Scientist: The target is RuvC from Azospirillum, the enzyme that resolves Holliday junctions in DNA. The site is an exposed strand with its neighboring helices and loops.

Target sequence: MMAGGVLALDLATNTGWALGRLPLQPLLPIEARVQKPPQPMSGWVRFGAPGCSVGAFADAAERWGRAFLTEHQPTGMIIEKPILPQETNPDTVLKLNGLAAVFLMLAHRFSIRWVRNAQPSTVKKSFCGRGGPGKEGVQAECLARGWRFATDDEADALALLDYAGHLAAKERAAA

Starting minibinder, 68 residues: MTTRLKSGIYAFLSVSPDGTFAVGMHHTGLADEDDVRRVKDELLALADSDLDAEEAERRFQEILRKFR

Predicted complex (target, then binder):
């Protein structure tokens, strides 16, 4: 169990993120009014203006990530890297593949010891149960748990954060 | 810089020395769903704009005032 919380990152053009202490719990309406602060917390972020250079994009990501880690001091990080269509613009490929490197570098600089990657299909199976649901299944499960989201990538980050709880518990039991 | 809007909604803008910027938002479980959607739409429009840093900051402040 990570005492300072885990940051989940769904790396994408519109990067989704979620932060919470594991294991996560469903957020009931009455509990939302009395819990302060409510958990999990989640959001989204865009790095750089459209058409910005790869360097400017990576710099914006580093600046956001550094500020975020400074403020929230998570003790774990889990990343789901973007799936890039074959037809993706070469600059977009560099930007999205590079996001993982930026955040892994930040995790190193902030001495975050628990750092993991996850595959999308594994996360979806864990979050939604057997049958490997599609995109609607992840969003429906977030809503059922009382977890609000503004974007698809935010919902995926919430699912990734929930998966991190199961992964950490499995690792603790095997130690 | 992260700034609180309505209850449970937060918006973020960071401008680099070279004029590039990052923009985002987050919310807690107490935020009104319609407000979250409206703020998201405004901030994504800013993110997709070709505004320079000064114009982006000015637009960001307009959004903050609209949802204060």
């Amino acid at each position: 169990m990570m005492a300072g919380g885990v940051l989940a990152l769904d790396l994408a053009t519109n990067t989704g993120w979620a932060l919470g202490r594991l294991p996560l719990q469903p957020l009931l309406p009455i509990e939302a009014r009395v819990q302060k602060p409510p958990q999990p917390m989640s959001g989204w972020v865009r790095f750089g203006a459209p058409g910005c250079s790869v360097g400017a994009f990576a710099d914006a990501a580093e600046r956001w990530g550094r500020a975020f880690l400074t403020e929230h001091q998570p003790t774990g990080m889990i990343i789901e890297k973007p799936i890039l269509p074959q037809e993706t613009n070469p600059d977009t490929v560099l930007k999205l593949n590079g996001l993982a490197a930026v955040f892994l570098m930040l995790a190193h600089r902030f001495s975050i010891r628990w750092v993991r990657n996850a595959q999308p299909s594994t996360v979806k199976k864990s979050f939604c149960g057997r049958g490997g649901p599609g995109k609607e299944g992840v969003q429906a499960e977030c809503l059922a748990r009382g977890w609000r989201f503004a974007t698809d990538d935010e919902a995926d980050a919430l699912a990734l954060l929930d998966y991190a709880g199961h992964l950490a518990a499995k690792e603790r039991a095997a130690a | 810089m992260t700034t609180r809007l309505k209850s449970g909604i937060y918006a973020f803008l960071s401008v680099s020395p070279d004029g590039t910027f990052a923009v985002g938002m987050h919310h807690t479980g107490l935020a009104d769903e319609d407000d979250v959607r409206r703020v998201k739409d405004e901030l994504l429009a800013l993110a997709d704009s070709d505004l320079d840093a000064e114009e982006a900051e000015r637009r960001f402040q307009e959004i903050l005032r609209k949802f204060r």

How do they fit together?

Colleague: All structures and binding effects here are predicted, not measured. The binder's third strand pairs through backbone hydrogen bonds with target Ser42, Trp44, Arg46 and Gly48. Its first helix covers target Trp44, and its second strand faces target Arg63 and Trp64.

Scientist: Is the binder mutant Thr20→Asp/Leu44→Met an improvement or a regression over the start?

Colleague: Neither; it is predicted to perform on par, so the start remains the current lead. On the third strand, Asp20 loses most of threonine's contact with target Ala56. In the helix, Met44 stays against target Trp44 and also reaches target Asn14.

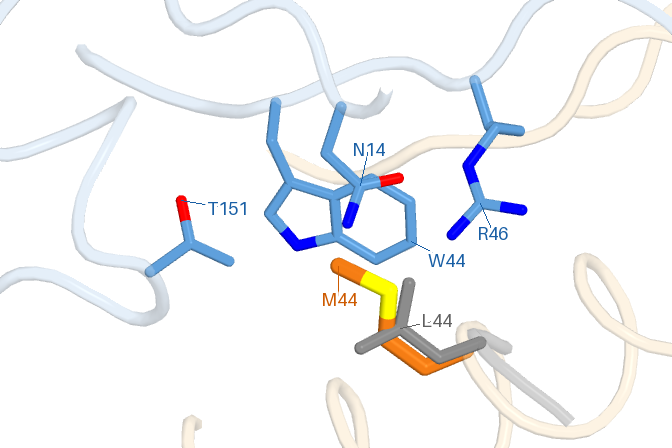
Leu44→Met near target Asn14, Trp44 and Arg46, with the old side chain gray, the new one orange and target residues blue. Throughout, dashed lines are the polar contacts of just the one model drawn; the text counts only contacts that most of the models share.

Scientist: Is the effect of Phe12→Leu/Ala47→Leu on affinity positive, negative or null?

Colleague: Negative, as modelled. Leu12, on the second strand, still meets target Trp64, though without an aromatic ring. Leu47, in the helix, adds target Ala49 to its contact with target Arg46, but binder Asp48 loses its salt bridge to that arginine. Either mutation could be responsible.

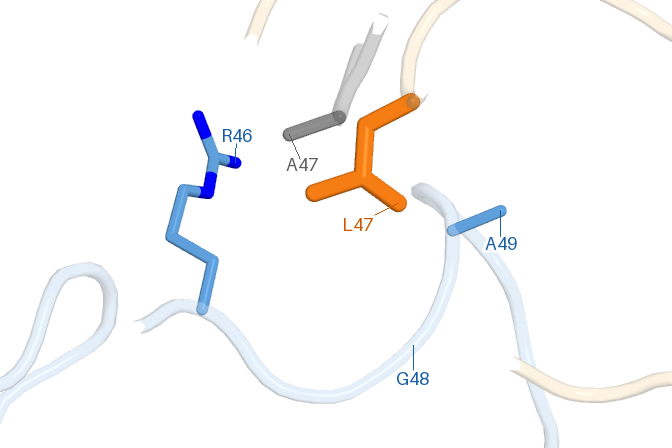
Ala47→Leu beside target Arg46, Gly48 and Ala49.

Scientist: Is Ser16→Ala/Val23→Ala/Thr28→Asn/Leu44→Met likely to strengthen binding?

Colleague: Yes, that is the prediction, and this mutant becomes the current lead. Ala23 keeps the backbone bond to target Arg46, and Met44 still rests on target Trp44. Ala16 loosens a contact with target Arg63, as does loop residue Asn28 with target Pro38. These contacts don't explain the gain, and no single mutation can take the credit.

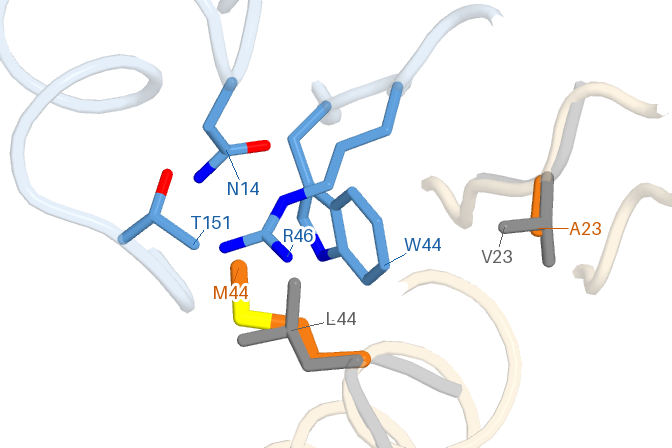
Leu44→Met and Val23→Ala with target Asn14, Trp44 and Arg46.

Scientist: Briefly: Ser14→Val/Leu43→Met and binding?

Colleague: It sharply impairs predicted binding. Ser14, on the second strand, grazes target Arg63, whereas valine finds no steady partner. Met43 lies against target Trp44 as leucine does. Such small contact changes leave the size of the drop unexplained.

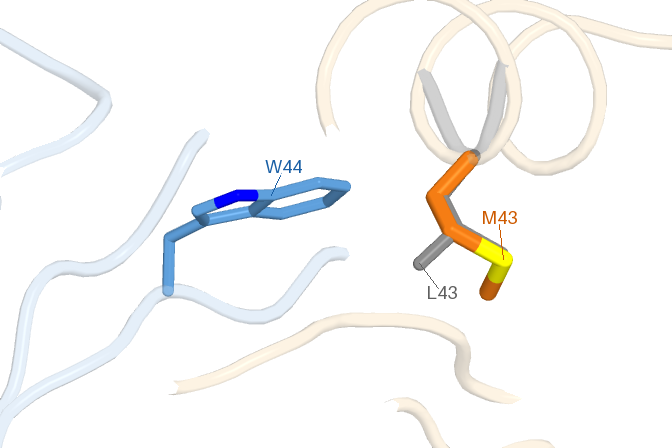
Leu43→Met beside target Trp44.

Scientist: Should His27→Ser/Ala31→Asp be avoided?

Colleague: Yes, computed binding drops steeply. Binder His27 pairs with the backbone of target Ser42, leans on target Arg148 and hydrogen-bonds to target Glu154. Serine retains only a faint touch on target Ser42. Loop position 31 has no steady contact either way, so losing histidine is the likelier cause.

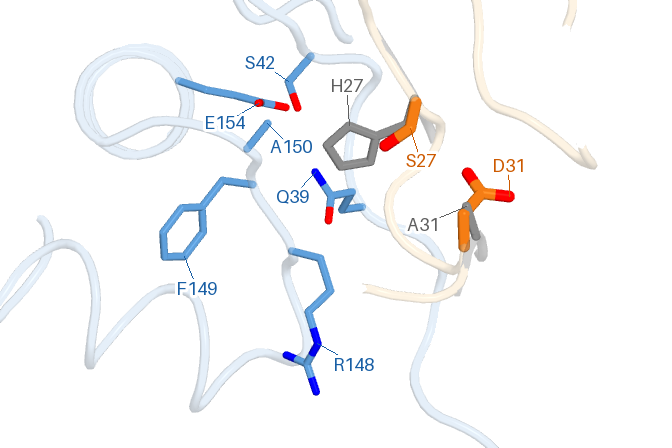
His27→Ser and Ala31→Asp with target Ser42, Arg148 and Glu154.

Scientist: Is binding worse or better with Phe12→Tyr/Leu43→Tyr/Ala47→Val/Asp48→Thr?

Colleague: Far worse, by prediction. Tyr12 and Tyr43 keep the contacts with target Trp64 and Trp44, respectively, and Val47 now reaches target Trp44 too. Thr48 gives up the salt bridge to target Arg46. Crowding around the tryptophans, or partly burying the new hydroxyls, may contribute.

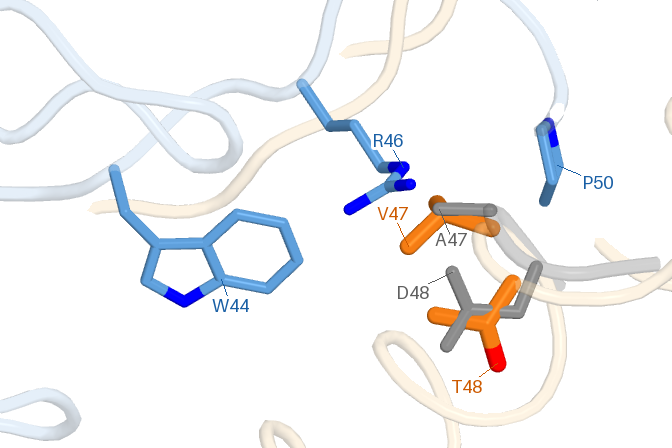
Ala47→Val and Asp48→Thr with target Trp44, Arg46 and Pro50.

Scientist: Is Phe21→Ile/Ala31→Gly/Leu43→Phe/Ser49→Asp an improvement or a regression over the current lead?

Colleague: A predicted regression. Ile21 preserves the backbone bond to target Gly48, Phe43 stays on target Trp44, and loop position 49 remains peripheral. Gly31 even gains a backbone hydrogen bond to target Arg148, so the contacts offer no clear cause.

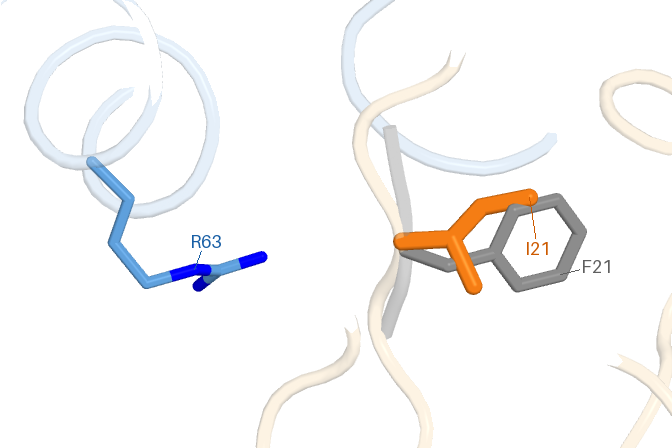
Phe21→Ile near target Arg63.

Scientist: Does Ser14→Gln/Met44→Val have a positive, negative or null effect?

Colleague: The expected effect is negative. Gln14 meets target Arg63 more fully than serine and hydrogen-bonds to the backbone of target Trp64. Val44 still contacts target Trp44, but valine is shorter than methionine and less suited to a helix, which may outweigh those additions.

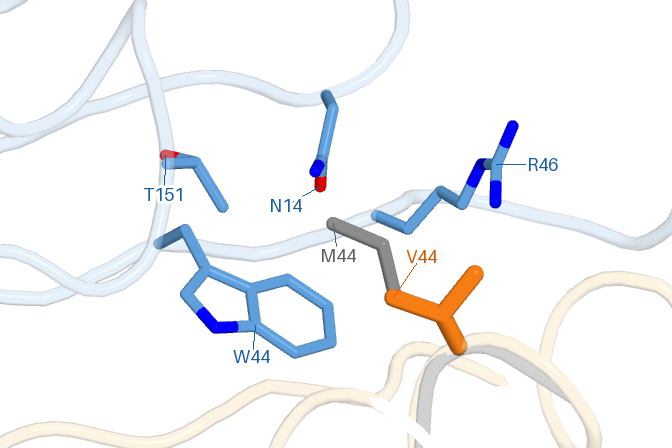
Met44→Val with target Asn14, Trp44 and Arg46.

Scientist: Is Ser14→Val/Asn28→Thr likely to strengthen binding?

Colleague: No, it is predicted to weaken it greatly. Val14 only brushes target Arg63, like serine, while Thr28 loses light contacts with target Pro38 and Gln39. Valine at 14 now appears in two large losses, which makes it suspect, though the contacts don't show why.

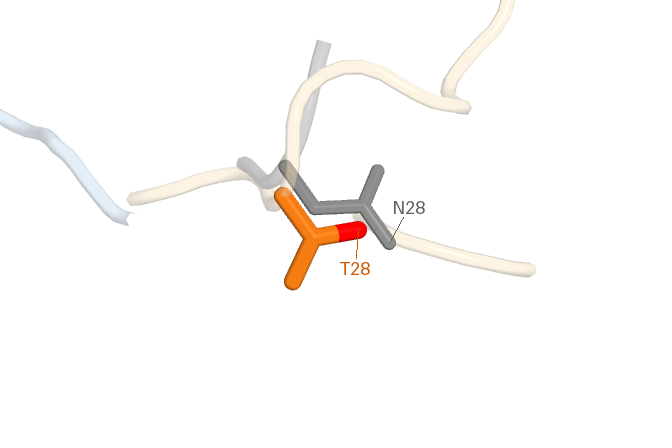
Asn28→Thr, with no target residue close enough to draw.

Scientist: What does Phe12→Arg/Gly24→Leu/His26→Tyr/Asn28→Ser do to binding?

Colleague: It severely impairs modelled binding, and the binder sits differently. Arg12 leaves target Trp64, Tyr26 loses histidine's contacts with target Trp17 and Met41, and Ser28 has no steady partner. Leu24 now meets target Trp17. Putting that bulk where glycine lay near target Trp44 and Val45 may displace the pairing strand.

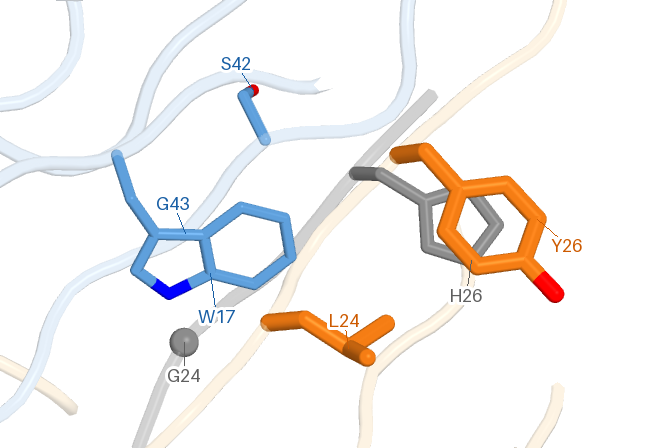
His26→Tyr and Gly24→Leu near target Trp17, Ser42 and Gly43, with the old binder laid onto the new pose.

Scientist: Should Ser14→Asn/Glu33→Arg be avoided?

Colleague: Not necessarily; it is predicted to be neutral, and the current lead stays. Asn14 keeps serine's light touch on target Arg63. In the helix, Arg33 loses contact with target Arg148, but glutamate only skims that residue in this lead, so there may be little to lose.

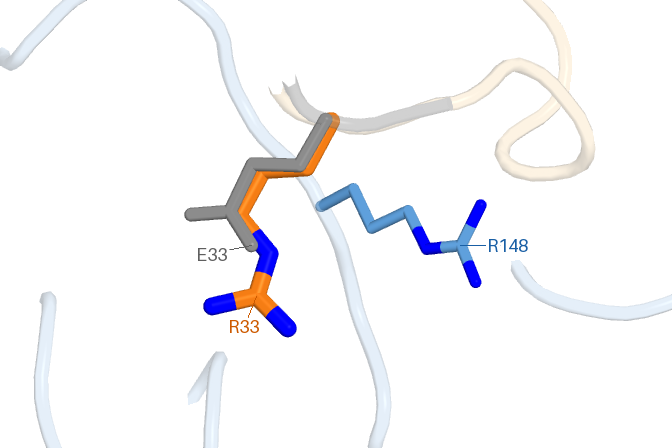
Glu33→Arg near target Arg148.

Scientist: Is binding worse or better with Ala22→Glu/Gly29→Ile/Ala31→Glu/Leu43→Phe?

Colleague: Much worse in the prediction, which cannot place the binder reliably, so the new contacts are unknown. In the current lead, Ala22 sits against target Phe47, Leu43 covers target Trp44, and loop positions 29 and 31 hardly engage. Burying glutamate's charge beside that phenylalanine is one plausible cause.

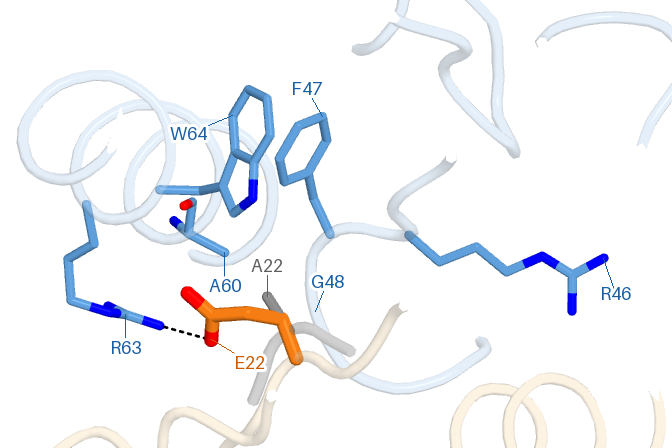
Ala22→Glu with target Phe47, Ala60, Arg63 and Trp64.

Scientist: Improvement or regression for Met25→Phe/Met44→Asp?

Colleague: A large computed regression. Phe25 keeps the backbone bond and packing with target Trp44. Asp44 also touches that ring and gains a salt bridge to target Arg46. However, binder His27 and Lys40 lose packing on target Arg148 and Ala150, respectively. A rigid ring and a charge may fit around the tryptophan less well than two flexible methionines.

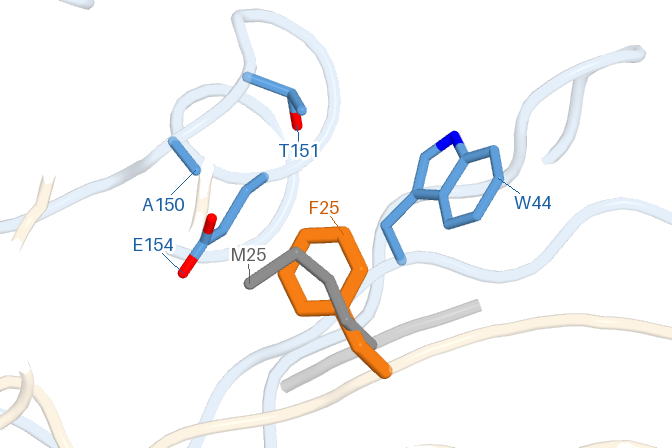
Met25→Phe with target Trp44, Ala150, Thr151 and Glu154.

Scientist: Is the effect of Lys40→Arg/Asp48→Lys positive, negative or null?

Colleague: Positive for predicted affinity, and both mutations join the current lead. Arg40 keeps lysine's contacts with target Trp44, Ala150 and Thr151, and adds a hydrogen bond to that alanine's backbone. Lys48 trades the salt bridge with target Arg46 for packing against it, despite their like charges. The new hydrogen bond may drive the gain, but neither mutation appears alone.

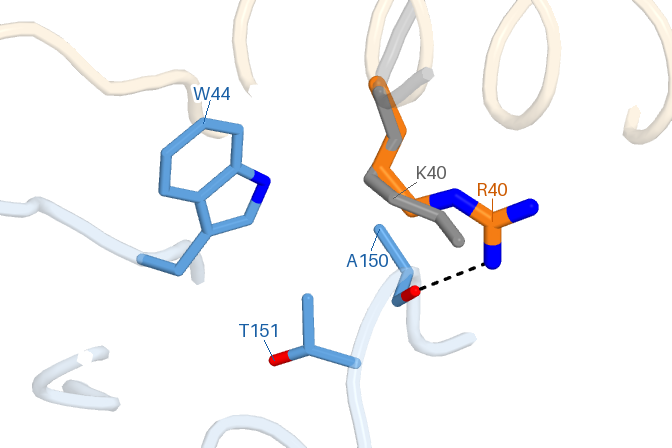
Lys40→Arg with target Trp44, Ala150 and Thr151.

Scientist: Is Ala22→Gln/Met25→Val/Gly29→Asp/Glu33→Gln likely to strengthen binding?

Colleague: No, it is expected to weaken it considerably. Position 22 shifts from target Phe47 to target Ala60, and neighboring binder Phe21 loses its backbone bond to target Gly48. Val25 keeps its pairing and Asp29 finds new contacts, while Gln33 forfeits the salt bridge this lead makes with target Arg148. A larger residue at 22 may pry the strand's end loose.

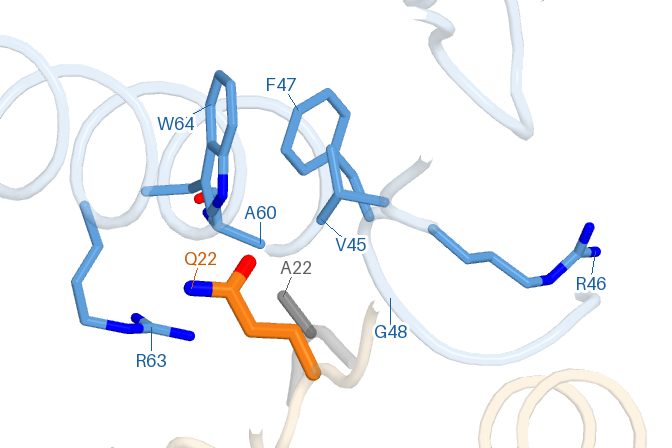
Ala22→Gln with target Phe47, Gly48 and Ala60.

Scientist: Briefly: Thr20→Leu/Arg40→Lys/Leu43→Ile/Lys48→Gln and binding?

Colleague: It impairs predicted binding. Leu20 leaves target Ala56, Lys40 lacks arginine's bond to target Ala150, and binder Ala22 comes off target Phe47. Ile43 and Gln48 still contact target Trp44 and Arg46, respectively. This fits a useful role for Arg40 without isolating it.

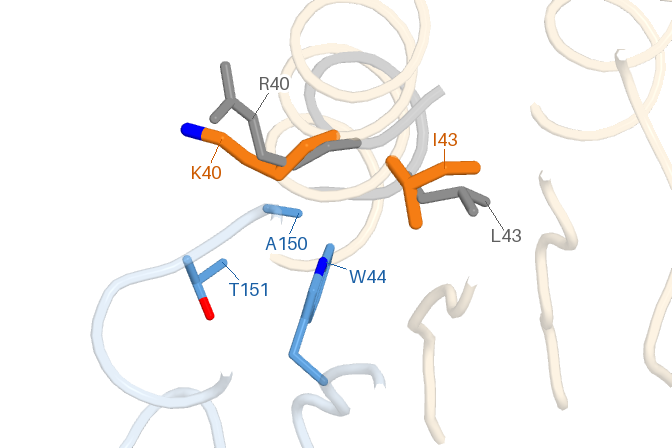
Arg40→Lys and Leu43→Ile with target Trp44, Ala150 and Thr151.

Scientist: Should Ser14→Val/Asp50→Arg be avoided?

Colleague: Yes, modelled binding falls sharply. Val14 presses more closely on target Arg63, and loop residue Arg50 hydrogen-bonds to the backbone of target Pro50, where aspartate had no steady contact. Those gains don't explain the loss, though valine at 14 again accompanies one.

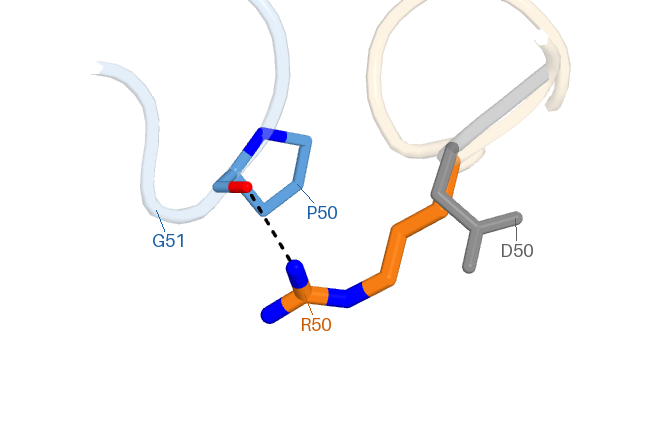
Asp50→Arg near target Pro50 and Gly51.

Scientist: Is binding worse or better with Thr20→Asp/Asp50→Arg?

Colleague: Far worse, as computed. Asp20 stays against target Ala56, and Arg50 again bonds to target Pro50, so the contacts show no obvious fault. Because Thr20→Asp was part of a neutral mutant, suspicion falls on Arg50, although the background differs.

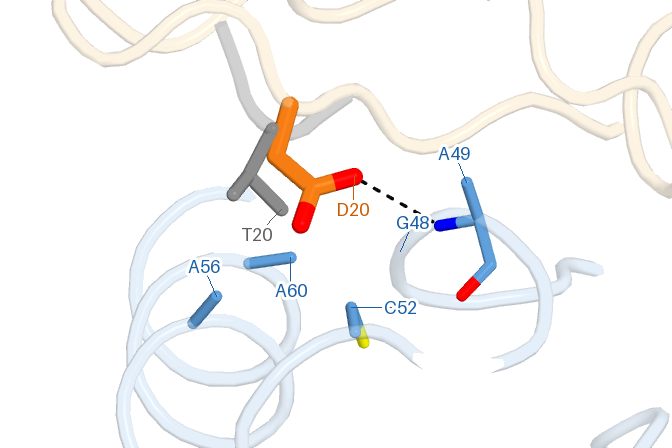
Thr20→Asp with target Gly48, Ala49, Ala56 and Ala60.

Scientist: Which design is best overall?

Colleague: The one carrying Ser16→Ala/Val23→Ala/Thr28→Asn/Lys40→Arg/Leu44→Met/Asp48→Lys. It is predicted to bind far better than the start, with a confidently modelled interface.

Its sequence: MTTRLKSGIYAFLSVAPDGTFAAGMHHNGLADEDDVRRVRDELMALAKSDLDAEEAERRFQEILRKFR

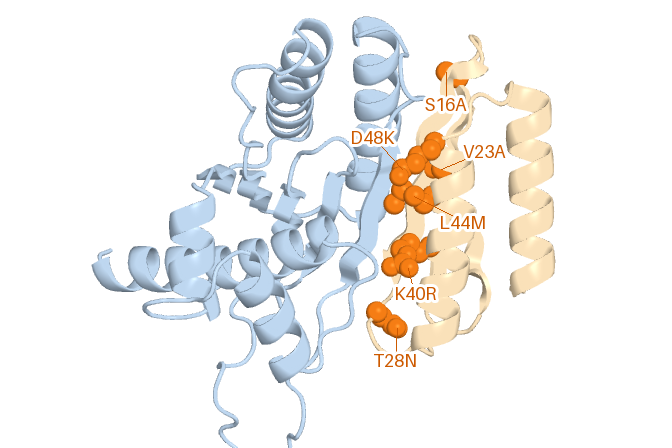
The whole final complex, with the target pale blue, the binder pale orange and side chains that differ from the start as orange spheres.

Scientist: So what does this target want from a binder?

Colleague: The predictions favor a strand whose positions 21, 23, 25 and 27 pair with target Gly48, Arg46, Trp44 and Ser42. Along it, they favor small residues at 22 and 24, His26 against target Trp17 and Met41, and His27 bonding to target Glu154. Target Trp44 suits a nonaromatic, hydrophobic cover of binder Met25, Leu43 and Met44, with Arg40 alongside reaching the backbone of target Ala150. Binder Phe12 supplies an aromatic partner for target Trp64, while a salt bridge to target Arg46 appears dispensable.

Since the mutations come in groups, what to avoid is an inference: bulk or charge at binder position 22, bulk at 24, losing His27, aromatic rings at 25 or 43, aspartate or valine at 44, valine at 14 and arginine at 50.